Engineer: The target is the phosphocarrier protein HPr from Bacillota: MKQFSVAVNKIEDGILHVRSAGLIMKEASQFASDVKVTKDEKTVNGKDILEWMGLKLAVGDVITVNIEGPDEEAAADSFEVFLNRQFS

The starting design is an antibody Fv, numbered sequentially along each chain: VH: EVQLVQSGAEVKKPGESLKISCKGSGYTFTDKWIGWVRQMPGKGLEWMGIIYPDDSDTRYSPSFQGQVTISADKSISTAYLQWSSLKASDTAMYYCARQEILRGGTSTFAYWGQGTLVTVSS VL: QSVLTQPPSVSGAPGQRVTISCTGSSSILGGGVQVHWYQQLPGTAPKLLIYGNNNRPSGVPDRFSGSKSGTSASLAITGLQSEDEADYYCQSDDINLAVKVFGGGTKLTVL

Computed backbone of the complex, before any changes:
């Protein structure tokens, strides 16, 4: 299992919109590993667009990402870079 | 073992209100999304919406937004589907289903209630 | 008028192979978006048959298989049996609307 955290420094219009959630979900869905994302005490499936929207992610939030599976090392490296670009 | 038990069949008239239920057992109810699916007589499955019972985060299909209310009472592990004013076109089977994260996949409906038949006729 | 298109019906004889297609736009079946399949026997609730394009849940026979290529997905049933007579639905996400969508359904008749 690989874990990293991402701070949300910037989001278009201050909150995660459907289009951005779709892009993030598509990125996560390319990995064979399970992707779980936690904000506060709510953990969601990073491969489900509705669950991403349920985090109500906004500027100032911090998320913790847990990746577990056959490609977890490469997936964590790639997804951390991707998410930091999305939120910076 | 996970079970979703729905309330019994309903026979109603147009204009009446109705609230049907889906009680979850065998798991931590607040940890899982519960969806509602309509099946009109002789027709296919239609996703209506979904709720996360812990915080009542609720999402609707555009076709059902403003037509029904999805809610939950986490103290009794129960989700609800509710109409304020039924129409004859609301005659259908209604299923609740729990999202499940299966290894390597997205969330999908692995557990289904038995269905609640709602008949709305004059 | 489902955004996921399935043939209304397919048929086959016992022992034959049949396929059921499911097609959609790039926003629904495009890259990264997965397809699930459900079986609904007459008078029963739907049952998960295939998830994540091509995975079988425990208890589903290996004569059921799924695939996805581009904006098209397919359910294949080999060794067709009379108890396979049912309705079959594909299901995916519409990532533009952040909703789940079902195909219109396919009635399988075993002749």
């Amino acid at each position: 299992m690989k874990q990293f955290s991402v701070a949300v420094n910037k989001i278009e219009d201050g909150i995660l919109h459907v289009r951005s959630a779709g892009l993030i979900m598509k990125e996560a869905s390319q990995f064979a590993s399970d992707v779980k994302v936690t904000k506060d005490e709510k953990t969601v499936n990073g491969k489900d667009i509705l669950e991403w929207m349920g985090l109500k992610l906004a500027v100032g939030d911090v998320i913790t990402v847990n990746i577990e599976g056959p490609d977890e090392e490469a997936a964590a490296d790639s997804f951390e870079v991707f998410l930091n670009r999305q939120f910076s | 073992e996970v079970q979703l038990v729905q309330s019994g069949a309903e026979v109603k008239k147009p204009g009446e209100s109705l609230k049907i239920s889906c009680k979850g057992s065998g798991y931590t109810f607040t940890d899982k999304w519960i969806g509602w699916v309509r099946q009109m007589p002789g027709k296919g499955l239609e996703w209506m919406g979904i709720i996360y019972p812990d915080d009542s985060d609720t999402r609707y299909s555009p076709s059902f937004q403003g037509q029904v209310t999805i809610s939950a009472d986490k103290s009794i592990s129960t989700a609800y589907l509710q109409w304020s004013s039924l129409k004859a076109s609301d005659t259908a089977m209604y299923y609740c289903a729990r999202q499940e994260i299966l290894r390597g996949g997205t969330s999908t409906f692995a557990y289904w209630g038995q269905g609640t038949l709602v008949t709305v006729s004059s | 008028q489902s955004v996921l298109t399935q043939p209304p019906s397919v048929s086959g004889a016992p022992g034959q192979r049949v396929t059921i297609s499911c097609t959609g736009s790039s926003s629904i079946l495009g890259g990264g978006v997965q397809v699930h399949w459900y079986q609904q026997l007459p008078g029963t609730a739907p049952k998960l048959l295939i998830y994540g394009n091509n995975n079988r849940p425990s208890g589903v026979p290996d004569r059921f298989s799924g695939s996805k290529s581009g904006t098209s997905a397919s359910l294949a049933i080999t060794g067709l049996q009379s108890e396979d007579e049912a309705d079959y639905y594909c299901q995916s996400d519409d990532i533009n609307l952040a909703v789940k969508v079902f195909g219109g359904g396919t009635k399988l008749t075993v002749l």

How does it sit?

Analyst: The structures and the effect of every substitution are computed, not measured. Heavy Y52, D55 and D57 in CDR-H2 gather around target K42, while heavy W33 in CDR-H1 rests on target E51 and G54. CDR-H3 reaches target D34, N45, K47, D48 and E51. In CDR-L3, light I95 lies against target M25 and I49, and light K100 pairs with target D48.

Engineer: What does light D93I do in CDR-L3?

Analyst: It is predicted to diminish binding sharply. The aspartate sits near the like charge of target D48, yet with isoleucine the antibody has no reliable placement. Removing an apparent repulsion is evidently not enough.

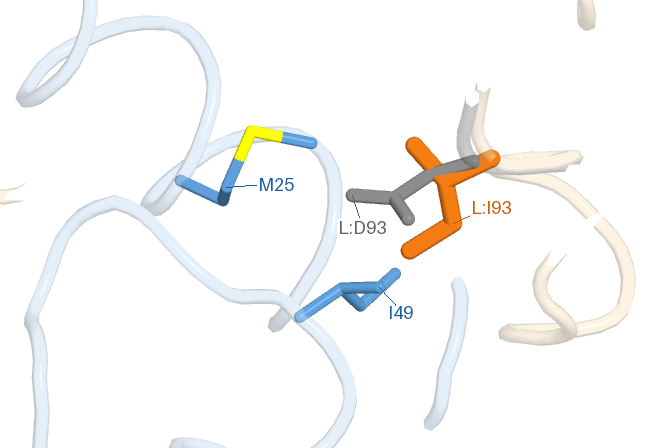
Light D93I laid onto the earlier pose, with the old side chain gray, the new one orange, and target M25 and I49 blue. These views use one predicted model apiece and draw its polar contacts as dashes; some don't hold up in repeat predictions, and the text doesn't count them.

Engineer: And heavy G104Y in CDR-H3?

Analyst: Predicted binding is about the same. The backbone keeps its hydrogen bond to target D34 and adds one to target K47, but heavy T106 loses contact with that lysine. Glycine stays.

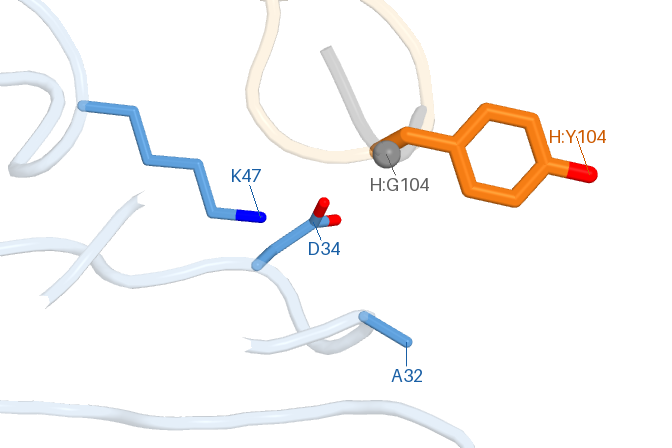
Heavy G104Y with target A32, D34 and K47.

Engineer: What about heavy S107K, in the same loop?

Analyst: The modelled interaction gets much weaker. Serine hydrogen-bonds to target N45 and E51 and rests against target D48, whereas the lysine candidate has no dependable pose. Despite the acids nearby, a long side chain probably lacks room.

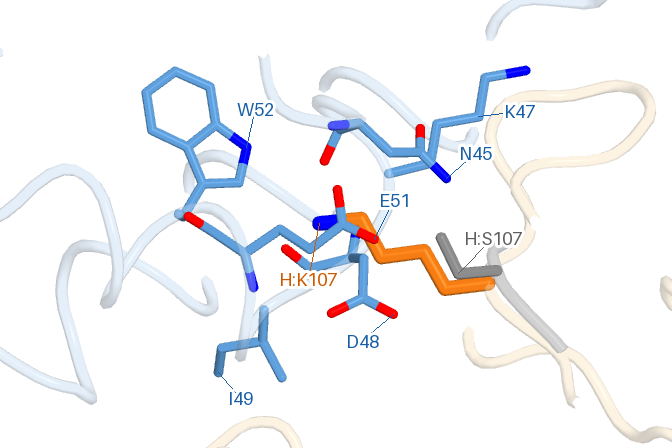
Heavy S107K laid onto the earlier pose, with target N45, D48 and E51.

Engineer: How does heavy W33Y fare?

Analyst: It far outperforms the start in silico and becomes the working design. Tyrosine gives up tryptophan's contact with target G54, still leans on target E51, and hydrogen-bonds to target K42. Its hydroxyl plausibly gives the lysine a polar partner while the ring preserves packing.

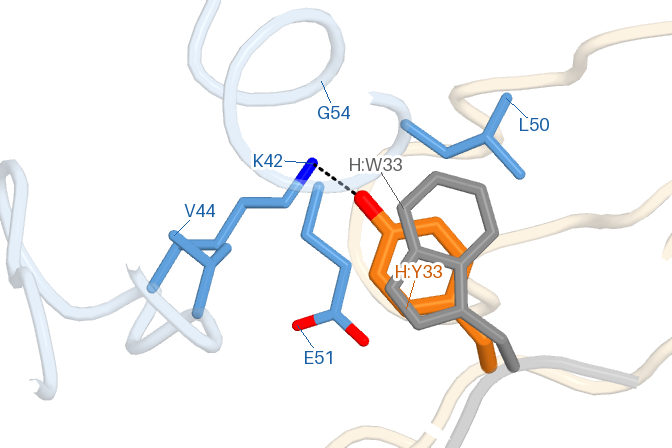
Heavy W33Y with target K42, E51 and G54.

Engineer: What happens with heavy Y52G?

Analyst: This candidate underperforms in silico. The ring lies against target K42, and glycine makes no lasting contact in its place. That support for the lysine's hydrocarbon stem seems useful, and tyrosine remains.

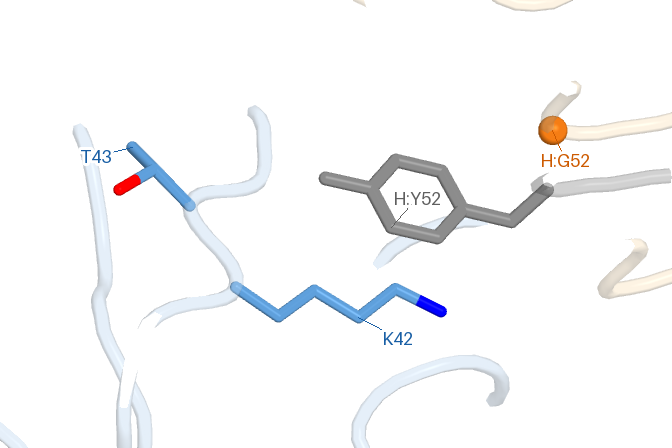
Heavy Y52G with target K42 and T43.

Engineer: And nearby heavy D55N?

Analyst: The substitution is predicted to diminish binding and is dropped. The salt bridge to target K42 disappears, and asparagine finds no stable partner, although heavy Y33 gains packing on that lysine. Since aspartate and asparagine are similar in size, charge is the likely difference.

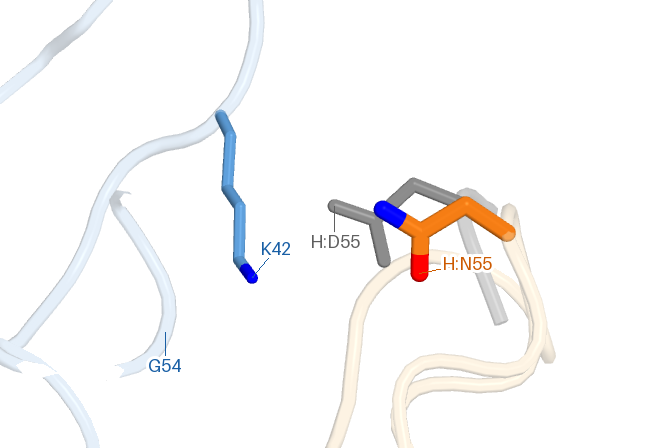
Heavy D55N with target K42 and G54.

Engineer: Back in CDR-H3, what does heavy I101M do?

Analyst: The modelled interaction gets stronger, so methionine joins the working design. Isoleucine contacts only target N45, while methionine also covers target D34, V35 and K36. A longer, flexible chain appears to suit this strand surface, even though heavy I50 loses contact with target L50.

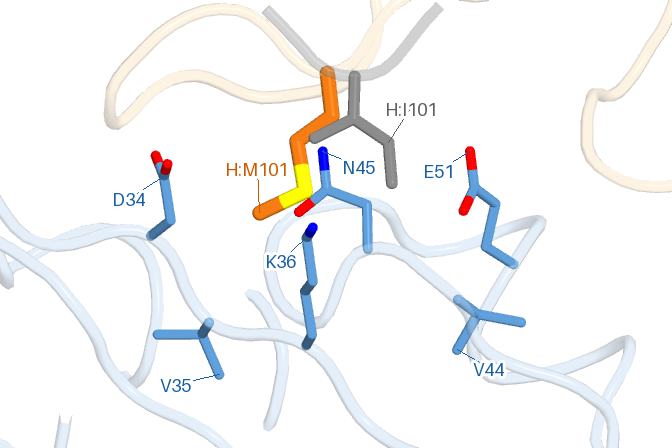
Heavy I101M with target D34, V35, K36 and N45.

Engineer: And heavy M101N at that position?

Analyst: It underperforms methionine in silico and is not kept. Asparagine touches and hydrogen-bonds to target N45 but no longer reaches target D34, V35 or K36. The polar bond apparently cannot replace the broader packing.

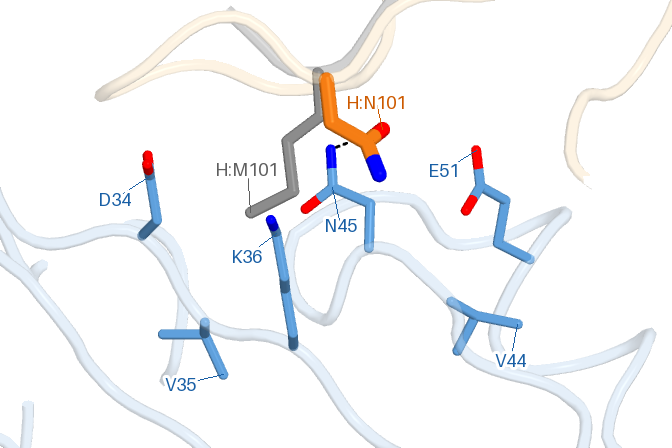
Heavy M101N with target D34, V35, K36 and N45.

Engineer: What about heavy Y33R, D57E and T106R together?

Analyst: Predicted binding holds roughly level, and none is carried forward. Heavy R33 forms a salt bridge with target E51 but replaces the hydrogen bond to target K42 with a like-charge encounter. Heavy E57 still bridges to target K42, trading aspartate's bridge to target K56 for contact with target G54. Heavy R106 puts positive charge beside target K47, where threonine packed, and heavy S107 switches its hydrogen bonding from target N45 and E51 to D48. Gains and losses may cancel.

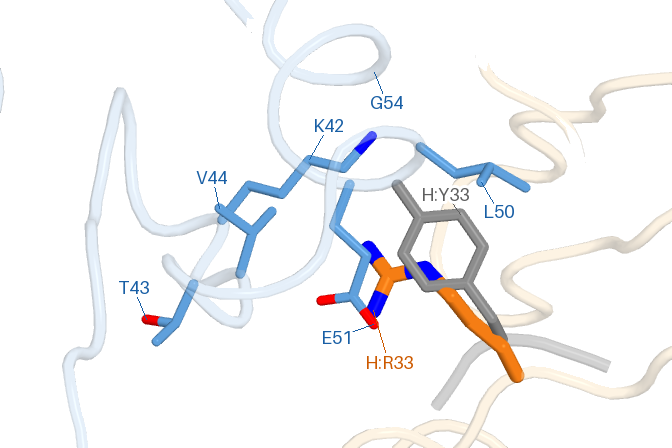
Heavy Y33R with target K42, E51 and G54.

Engineer: How about heavy G105A in CDR-H3?

Analyst: It is predicted to boost binding and enters the working design. The backbone hydrogen bond to target N45 persists, and heavy I50 regains target L50. The local contacts do not explain the gain, though alanine may steady the loop.

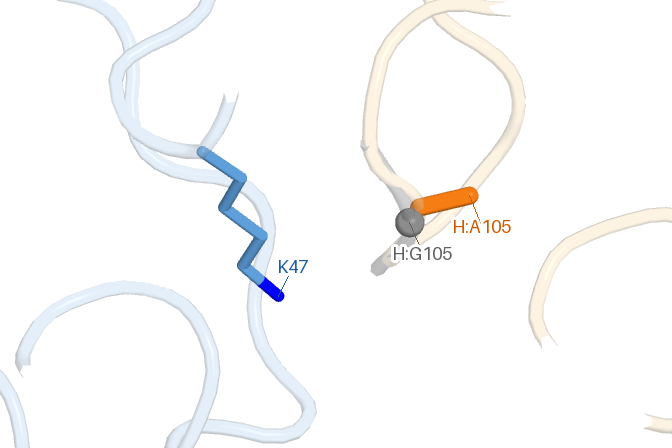
Heavy G105A with target K47.

Engineer: What comes of combining heavy D57N, heavy L102F and light G32A?

Analyst: The modelled interaction gets weaker, so the working design stands. Heavy N57 loses the salt bridges to target K42 and K56, and heavy position 102 only grazes target D34 either way. Light A32 in CDR-L1 settles against target S29, which glycine merely brushed. The lost charge pairs are a plausible cause, but no substitution is isolated.

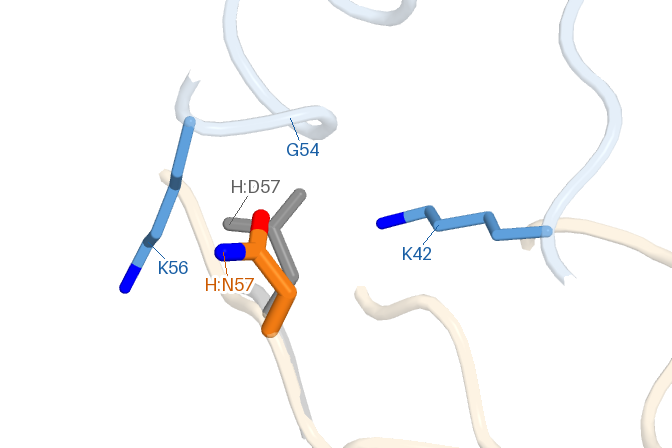
Heavy D57N with target K42, G54 and K56.

Engineer: And light D93R?

Analyst: This candidate underperforms heavily in silico. Arginine could in principle pair with target D48, where aspartate faces a like charge, but no trustworthy pose emerges. As with isoleucine, extra bulk may be the trouble.

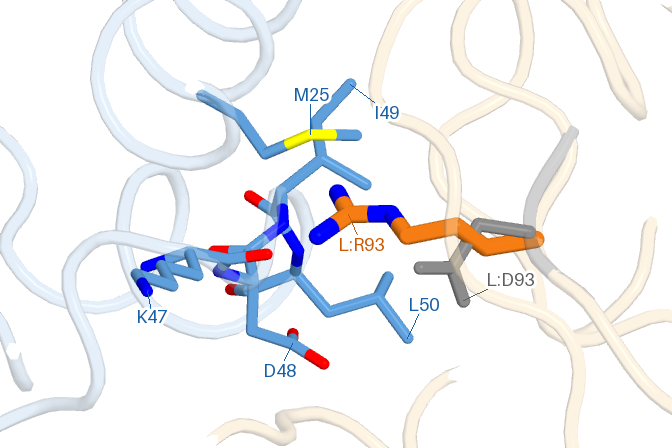
Light D93R laid onto the earlier pose, with target M25, D48 and I49.

Engineer: What about heavy D31S, heavy T106S and light D93T together?

Analyst: The set is predicted to boost binding, and all three join the working design. Heavy position 31 in CDR-H1 has no persistent contact before or after, and heavy S106 keeps threonine's contact with target K47. Light T93 skims target I49 without the like charge beside target D48, and the light G32 backbone gains a hydrogen bond to target S29. A small, neutral, polar residue may relieve repulsion while still fitting, but the credit cannot be divided.

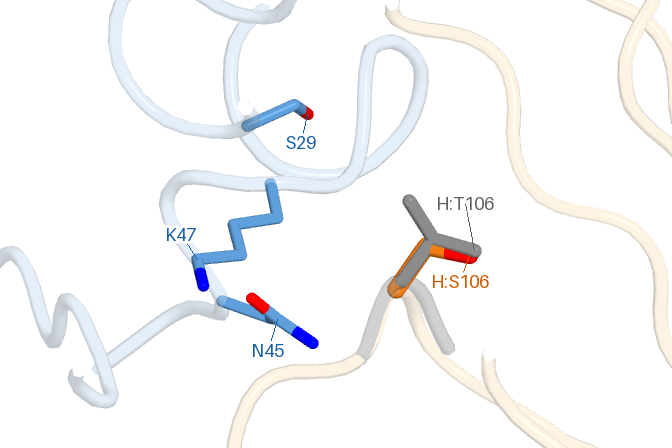
Heavy T106S with target S29, N45 and K47.

Engineer: How do heavy Y52D, D57Y and M101R fare as a set?

Analyst: They are predicted to diminish binding and are left out. Heavy D52 swaps ring packing for a salt bridge with target K42. Heavy Y57 gives up its salt bridges, instead hydrogen-bonding to the target L50 backbone and lying against target M53, G54 and K56. Heavy R101 loses target D34 and V35 and brings like charge near target K36. Heavy Y33 also loses its hydrogen bond to target K42, so several changes could contribute.

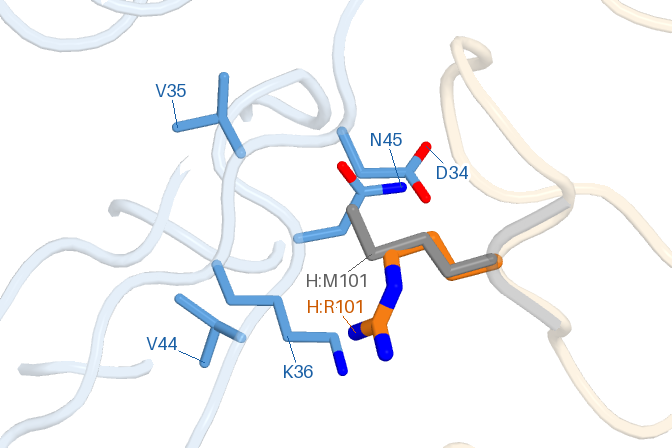
Heavy M101R with target D34, V35, K36 and N45.

Engineer: What does heavy I50W do in CDR-H2?

Analyst: The modelled interaction hardly changes. Tryptophan keeps target L50 and adds target E51, but packing elsewhere on target M53, D48 and K26 is lost, perhaps offsetting that. Isoleucine stays.

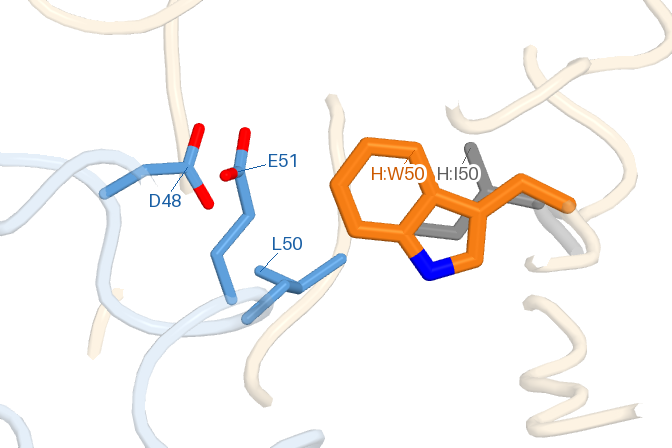
Heavy I50W with target D48, L50 and E51.

Engineer: And light N96S in CDR-L3?

Analyst: It roughly ties the working design in silico and is not adopted. Both side chains only brush target V18, so little seems to be at stake.

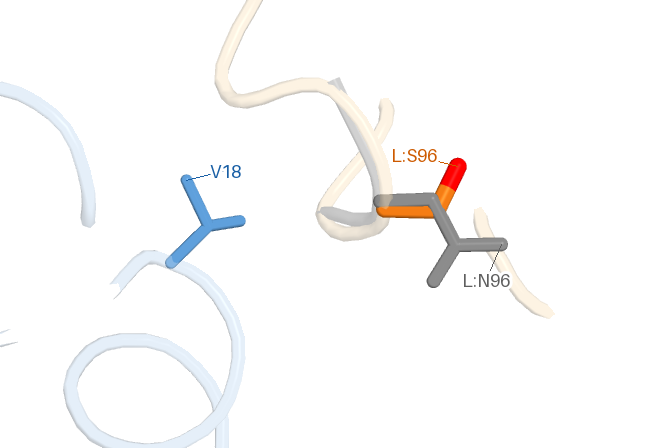
Light N96S with target V18.

Engineer: Which candidate ranks highest overall?

Analyst: The one carrying heavy D31S, W33Y, I101M, G105A and T106S with light D93T. It far outperforms the start in silico, with a confidently predicted interface: VH: EVQLVQSGAEVKKPGESLKISCKGSGYTFTSKYIGWVRQMPGKGLEWMGIIYPDDSDTRYSPSFQGQVTISADKSISTAYLQWSSLKASDTAMYYCARQEMLRGASSTFAYWGQGTLVTVSS VL: QSVLTQPPSVSGAPGQRVTISCTGSSSILGGGVQVHWYQQLPGTAPKLLIYGNNNRPSGVPDRFSGSKSGTSASLAITGLQSEDEADYYCQSTDINLAVKVFGGGTKLTVL

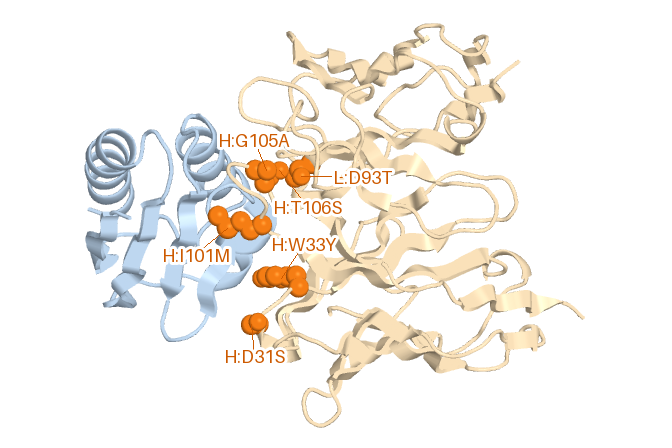
The whole final complex, with the target pale blue, the binder pale orange, and side chains that differ from the start as orange spheres.

Engineer: So what does this target want from a binder?

Analyst: The predictions favor surrounding target K42 with aromatic and acidic groups: tyrosines at heavy 33 and 52, and aspartates at heavy 55 and 57, the last also pairing with target K56. Across target D34 to K36 and N45, they favor a long, flexible, uncharged side chain at heavy 101. Further along CDR-H3, alanine suits heavy 105, and a small hydrogen-bonding serine suits heavy 107.

Light 93 appears to need something small and polar, though threonine is supported only in combination. Heavy W47, R59 and Q99 and light I95 and K100 hold the target's D48 to M53 stretch, but no candidate tests them.

The predictions argue against bulk at light 93, lysine at heavy 107, stripping the ring from heavy 52, shortening heavy 101, and neutralizing the acids facing target K42. A nearby opposite charge on the target is not reason enough to add a large charged side chain.